# Reading a minibinder's interface with toxin CcdB

The starting design is a helical minibinder of 87 residues, modelled against toxin CcdB from Campylobacterota.

Target: MAQFDVYPNPNESSAALFPYLVDITNPLHDDLKLRVVVPLCSDGAAIRHLNPIFTIEGKAVYLSVMDIAGVPASLLSKAPVANLSEKHSEIIDAIDFLLNGF

Starting design: SKLDIDSDDPDDKLMAAALKAQVLRFAMEEFSEEERERFRKKFDKEFMKRIVERLEEEGFDLKNIETLFSPEFLKKLFEIIMELIYN

Computed backbone of the complex, before any changes:
């Protein structure tokens, strides 16, 4: 697993709204029982903050930084379906917006 | 070392953002309307610095992502938020 890999959301109860998770775990944190993920949301109206839009498997999805979470690495057992490293600056900018907005 | 929410270090920024997201999620999902109104009136950068200070006084390592996921941490975080919005 690599930083910015995109995984199917393994939680069926949330997958309709959040079809994917983006792994943003810093690669220097090699000791990984947990990964830091941000869900990709299918509904842009549900997002309260700056929400970059990406195309994953032909679908428009929105980065939901407010839902940043740690998950067990074992939940990311499927192969990633994409990698967003080319969009890393947009992801970092959204995190900065969350951090600096009061 | 302590977490600095004003740091330019990318790792500190990620951890500070993750902590802030946890605080905001409590406010959105767990608070009553009265508690949310108290929170809105007090929520600023100093409020976040106070939370960091209180958690580190309790011995949590806020530079370790596993800390932010633990049940003990989440329980203490909620207690600290409640103390701050009522005092």
């Amino acid at each position: 697993m690599a930083q910015f890999d995109v995984y199917p959301n393994p939680n069926e109860s949330s997958a309709a709204l959040f079809p994917y998770l983006v792994d943003i775990t810093n690669p220097l944190h090699d000791d990984l029982k947990l990964r830091v993920v941000v869900p990709l949301c299918s509904d842009g109206a549900a997002i309260r903050h700056l929400n970059p839009i990406f195309t994953i498997e032909g679908k428009a999805v929105y980065l939901s930084v407010m839902d940043i979470a740690g998950v067990p690495a074992s939940l990311l057992s499927k192969a990633p379906v994409a990698n967003l490293s080319e969009k890393h600056s947009e992801i970092i900018d959204a995190i900065d917006f969350l951090l600096n907005g009061f | 070392s302590k977490l600095d929410i004003d740091s330019d270090d990318p790792d500190d920024k990620l951890m500070a953002a993750a902590l802030k997201a946890q605080v905001l999620r409590f406010a959105m999902e767990e608070f009553s309307e009265e508690e949310r109104e108290r929170f809105r009136k007090k929520f600023d950068k100093e409020f976040m610095k106070r939370i960091v200070e209180r958690l580190e006084e309790e011995g949590f390592d806020l530079k370790n992502i596993e800390t932010l996921f633990s049940p003990e941490f989440l329980k203490k975080l909620f207690e600290i938020i409640m103390e701050l919005i009522y005092n």

Binder helix 1 runs along the target: K13 forms a salt bridge with target D96, while K20 and R25 hydrogen-bond to target backbone. Binder F43, K45 and M48 gather around the target's last residue, F102, and helix 4 rests on target L34, V36 and G70.

All structures here are computed, and each change in binding reflects a prediction model's judgement of the interface, not a measurement. Every variant carries swaps in the binder and is compared with the reference, the best design so far.

## R to W at position 25

Q: Does R to W at position 25 undermine the reference's predicted binding?

A: Yes, severely. In helix 1, R25 hydrogen-bonds to the backbone of target M66 and I68. With W25, the model finds no trustworthy placement for the binder. A rigid indole probably cannot replace arginine's reach and multiple donors.

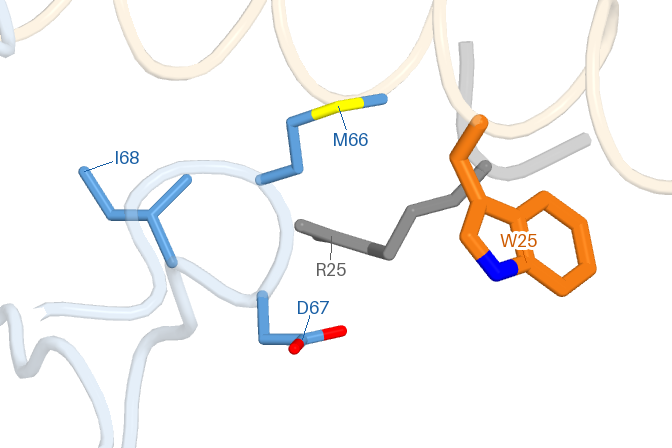
R to W at position 25 near target M66, D67 and I68, with the old side chain gray, the new one orange and target residues blue. Only one of the repeated predictions is pictured each time, with dashes for its possible hydrogen bonds; the discussion ignores those that don't recur across predictions.

## F to M at position 47

Q: If F to M at position 47 were made, would the binder lose grip?

A: No, its predicted grip stays about the same. Neither side chain at this helix 3 position keeps contact with the target, though binder A17 now meets target L99. The reference stands.

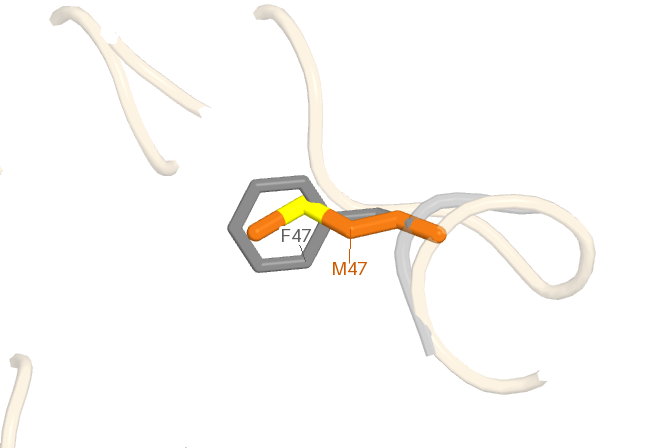
F to M at position 47, with no target residue close enough to draw.

## A to K at position 21, K to Q at position 45

Q: Do A to K at position 21 and K to Q at position 45 push affinity up or down?

A: Far down, by prediction. A21 in helix 1 grazes target V65, M66, I68 and L98, and K45 in helix 3 lies against target F102. The variant has no reliable binding pose. Lysine may crowd that hydrophobic patch, but the swaps cannot be judged separately.

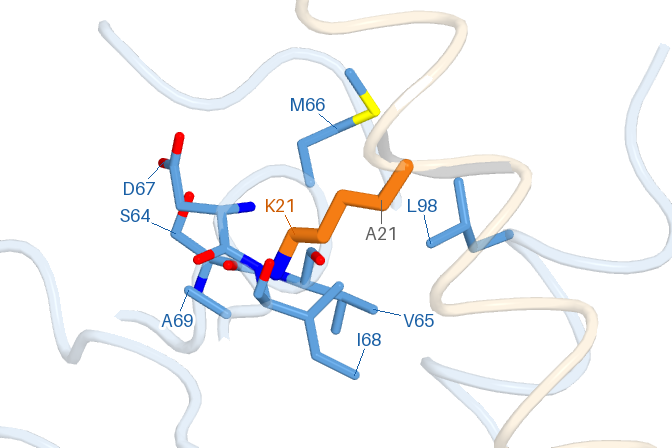
A to K at position 21, laid onto the earlier design's pose, near target S64 through A69 and L98.

## D to E at position 12

Q: Does D to E at position 12 weaken the modelled interface?

A: No, it improves it, and this variant becomes the reference. Neither residue steadily touches the target, so contacts do not explain the gain. Glutamate suits helices better than aspartate and may steady helix 1.

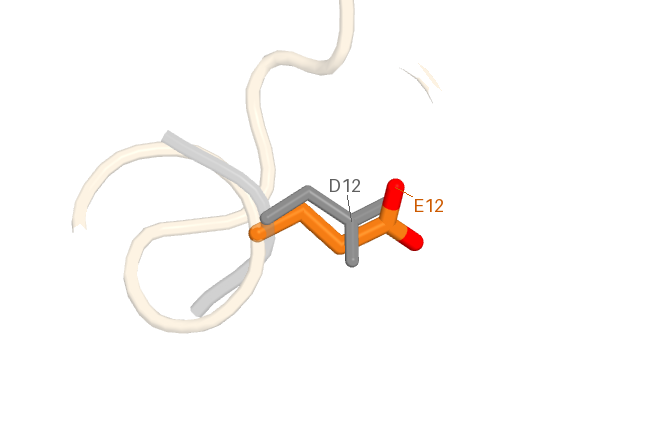
D to E at position 12, with no target residue close enough to draw.

## A to L at position 17

Q: With A to L at position 17, would the hold on the target slacken?

A: Yes, it is predicted to loosen. A17 in helix 1 touches target L99, and leucine also reaches target I92, I95 and D96. But the binder shifts. Its K20 gains a hydrogen bond to target N100, while K13 loses its salt bridge and D11 its hydrogen bond to target N26. The extra bulk seems to displace useful contacts.

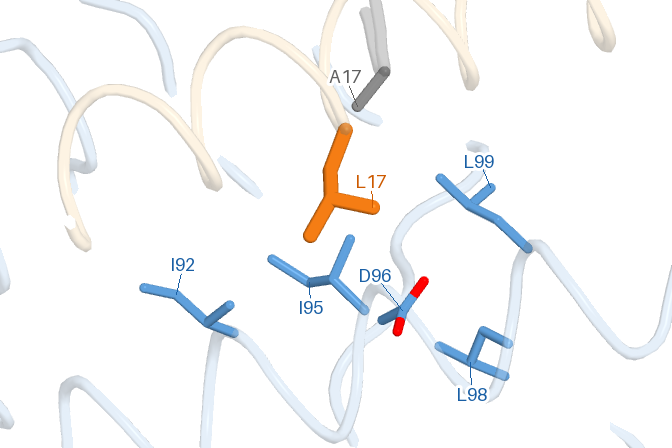
A to L at position 17 near target I92, I95, D96, L98 and L99.

## A to I at position 18

Q: Which way does A to I at position 18 move affinity?

A: Up, in the prediction, giving a new reference. Alanine in helix 1 only brushes target I68, whereas isoleucine settles against it. Binder A21 also gains contact with target M66, although L14 leaves target I24. The larger hydrophobic side chain apparently fills available space.

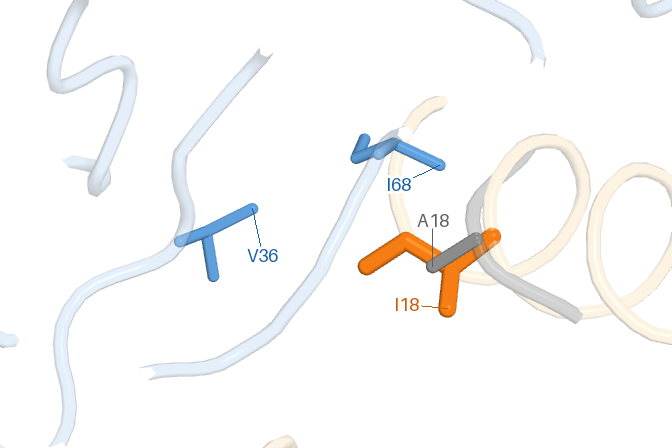
A to I at position 18 near target V36 and I68.

## L to Y at position 24, E to R at position 66

Q: Do L to Y at position 24 and E to R at position 66 undercut the reference?

A: Yes, predicted binding weakens, and both are dropped. Tyrosine keeps leucine's contact between helix 1 and target M66. In helix 4, E66 rests on target L34, while arginine merely skims target L32, K33 and L34. Looser packing or a positive charge near K33 could be responsible, but neither swap is isolated.

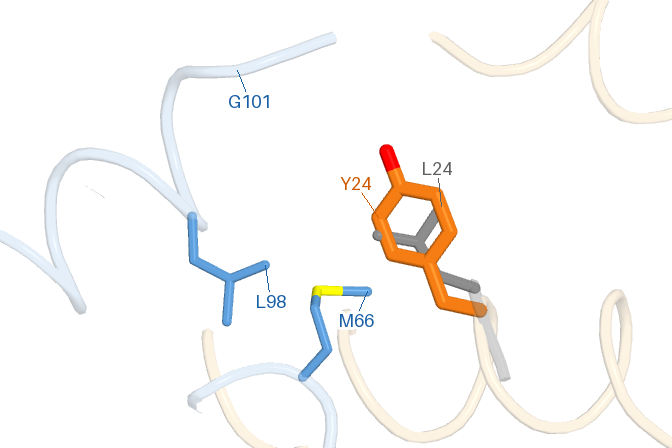
L to Y at position 24 near target M66, L98 and G101.

## K to L at position 13, F to N at position 69

Q: Would K to L at position 13 with F to N at position 69 cost the binder its grip?

A: The modelled grip loosens greatly. L13 still touches target L99 but cannot form the salt bridge with target D96. In helix 4, F69 covers target L34, A69 and G70, whereas asparagine offers a hydrogen bond to the G70 backbone. Losing the charge pair, the aromatic packing or both could explain the drop.

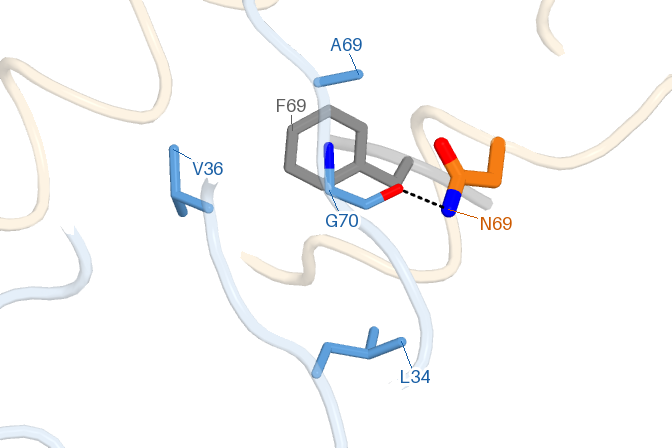
F to N at position 69 near target L34, V36, A69 and G70.

## F to L at position 43

Q: Does F to L at position 43 raise or lower affinity?

A: It lowers predicted affinity. This loop residue trades target F102 for L99, and the binder moves. Target D96 now pairs with binder K20 instead of K13, and binder I18 leaves target I68. The contact between the two phenylalanines may help hold the binder in register.

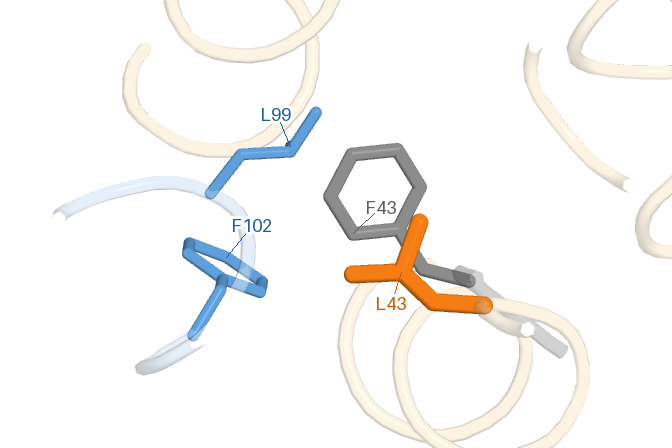
F to L at position 43 near target L99 and F102, with the old binder laid onto the new pose.

## D to S at position 11, I to P at position 65

Q: Do D to S at position 11 and I to P at position 65 undermine what the reference does well?

A: No, they build on it with a large predicted gain, making a new reference. D11 in helix 1 hydrogen-bonds to target N26 and H29, while serine simply rests against N26. I65 in helix 4 touches target V36, and proline adds target H29 and L32. The backbone of binder K63 now hydrogen-bonds to H29, and binder L14 meets target I24 and V36. Two compact residues may permit a closer fit, though the credit cannot be divided.

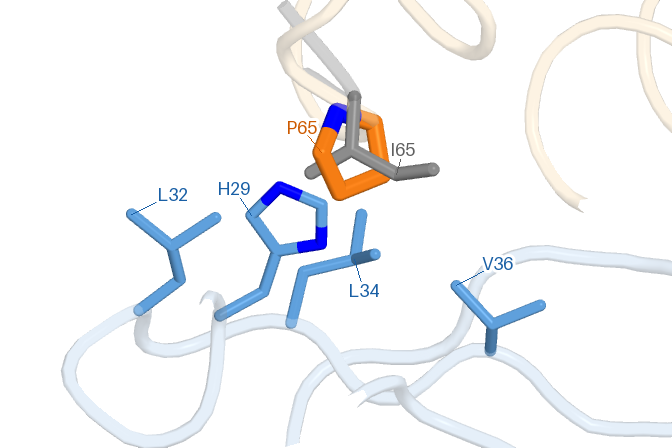
I to P at position 65 near target H29, L32, L34 and V36.

## S to E at position 11, P to L at position 65

Q: If S to E at position 11 and P to L at position 65 were made, would the grip loosen?

A: Yes, according to the model, so both are dropped. Binder 11 moves from target N26 to a hydrogen bond with H29, and leucine adds target L34 to proline's partners. However, binder L14 loses target I24 and V36, and binder E29 comes near the like-charged target D67. The larger pair may disturb the surrounding fit.

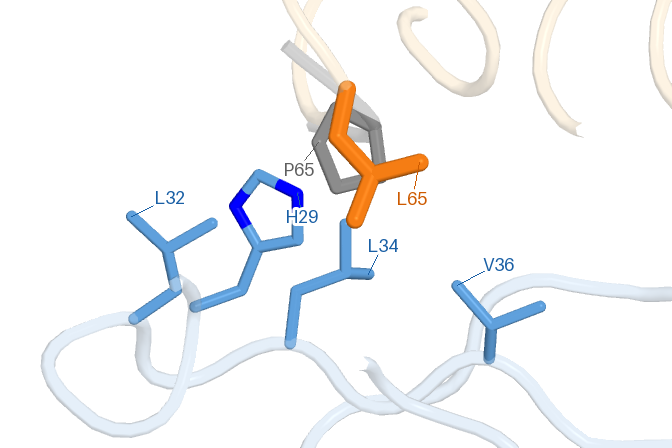
P to L at position 65 near target H29, L32, L34 and V36.

## D to S at position 44, F to M at position 47

Q: Do D to S at position 44 and F to M at position 47 send affinity up or down?

A: Neither, the prediction suggests, and the reference stays. Loop position 44 only grazes target F102 with either side chain, and 47 still has no lasting target contact. Both seem peripheral.

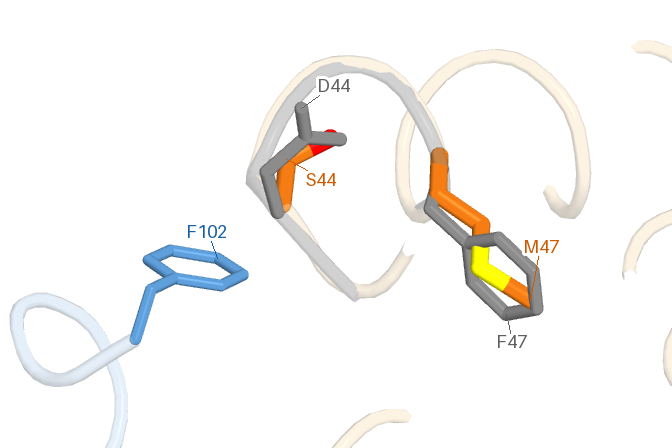
D to S at position 44 and F to M at position 47, with target F102.

## D to N at position 44, P to L at position 65

Q: Do D to N at position 44 and P to L at position 65 erode the reference's binding?

A: Yes, the computed binding is weaker. N44 brushes target F102 as aspartate does. L65 touches target L34 and V36 but gives up H29 and L32, and binder K63 loses its backbone hydrogen bond. Both variants with L65 fare worse, which casts suspicion on leucine without isolating it.

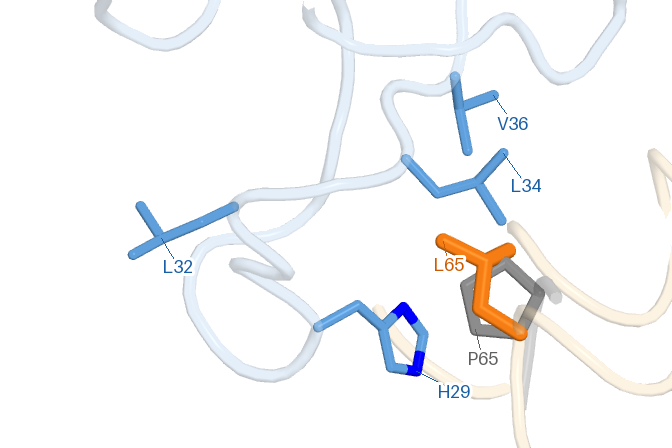
P to L at position 65 near target H29, L32, L34 and V36.

## M to I at position 28, F to W at position 43

Q: With M to I at position 28 and F to W at position 43, would the binder hold less firmly?

A: Yes, its predicted hold weakens. Position 28 in helix 1 hardly reaches target M66 either way, and tryptophan keeps the contact with target F102. Binder P65 loses target V36, but the contacts give no clear cause.

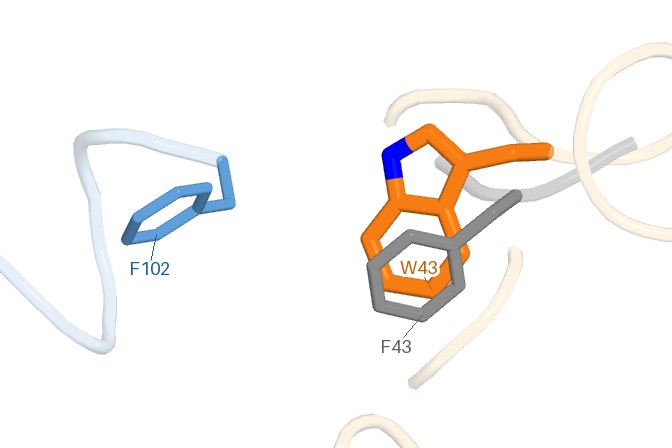
F to W at position 43 beside target F102.

## D to K at position 8

Q: Where does D to K at position 8 take affinity?

A: Predicted affinity hardly moves, so the reference remains. Neither residue in this loop has a steady target partner, which probably explains why reversing the charge is tolerated. Binder P65 again loses target V36, here without evident cost.

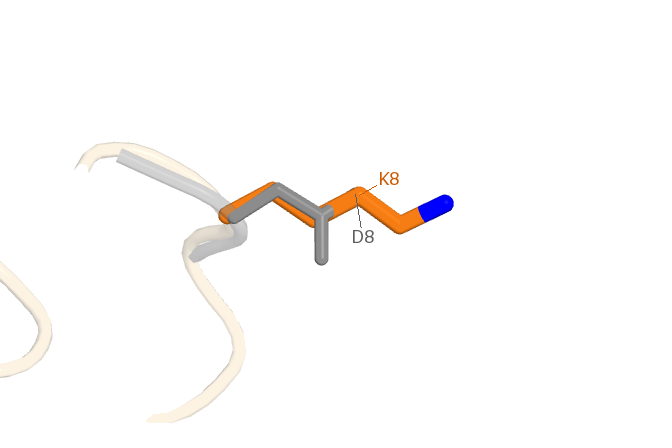
D to K at position 8, with no target residue close enough to draw.

## P to E at position 65

Q: Does P to E at position 65 undermine the reference's modelled binding?

A: Yes, greatly. Glutamate hydrogen-bonds to target H29 and still touches V36, but leaves L32. Binder K63 loses its backbone bond to H29, and binder L14 loses V36. A flexible, charged side chain appears ill suited to this largely hydrophobic patch.

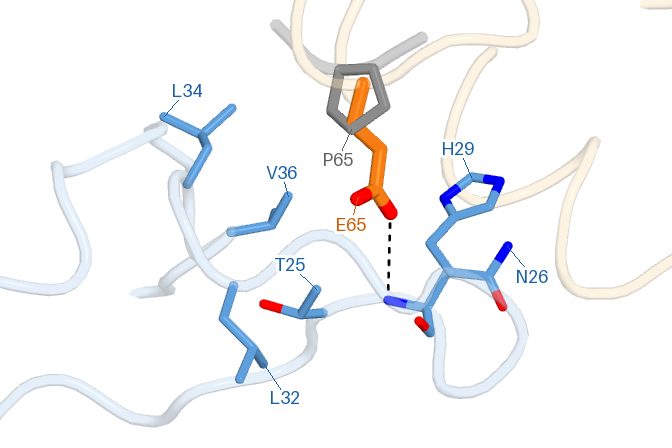
P to E at position 65 near target T25, N26, H29, L32, L34 and V36.

## What CcdB asks of a binder

The best design carries D to S at position 11, D to E at position 12, A to I at position 18 and I to P at position 65. Its interface is modelled with confidence, and its predicted binding far exceeds the starting design's.

Final design: SKLDIDSDDPSEKLMAAILKAQVLRFAMEEFSEEERERFRKKFDKEFMKRIVERLEEEGFDLKNPETLFSPEFLKKLFEIIMELIYN

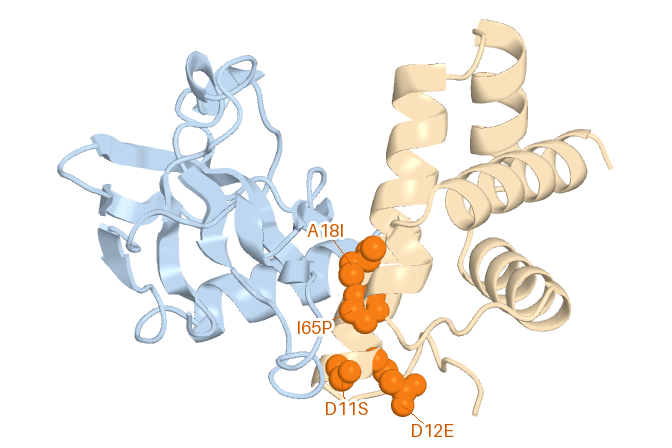
The whole final complex, with the target pale blue, the binder pale orange and side chains that differ from the start as orange spheres.

The predictions favor a helix 1 that combines polar anchors with well-sized hydrophobic residues. R25 bonds to the backbone of target M66 and I68, K20 to that of target L98, L99 and G101, and K13 pairs with target D96. Isoleucine suits position 18 against target V36 and I68, while 17, and probably 21, should stay small.

Elsewhere, they favor phenylalanine at 43 against target F102, and probably at 69 over target L34, A69 and G70. Compact P65 fits target H29, L32 and V36, accompanied by S11 beside target N26. They disfavor tryptophan at 25, leucine at 17 or 43 and glutamate at 65, and warn against adding contacts that dislodge the existing ones.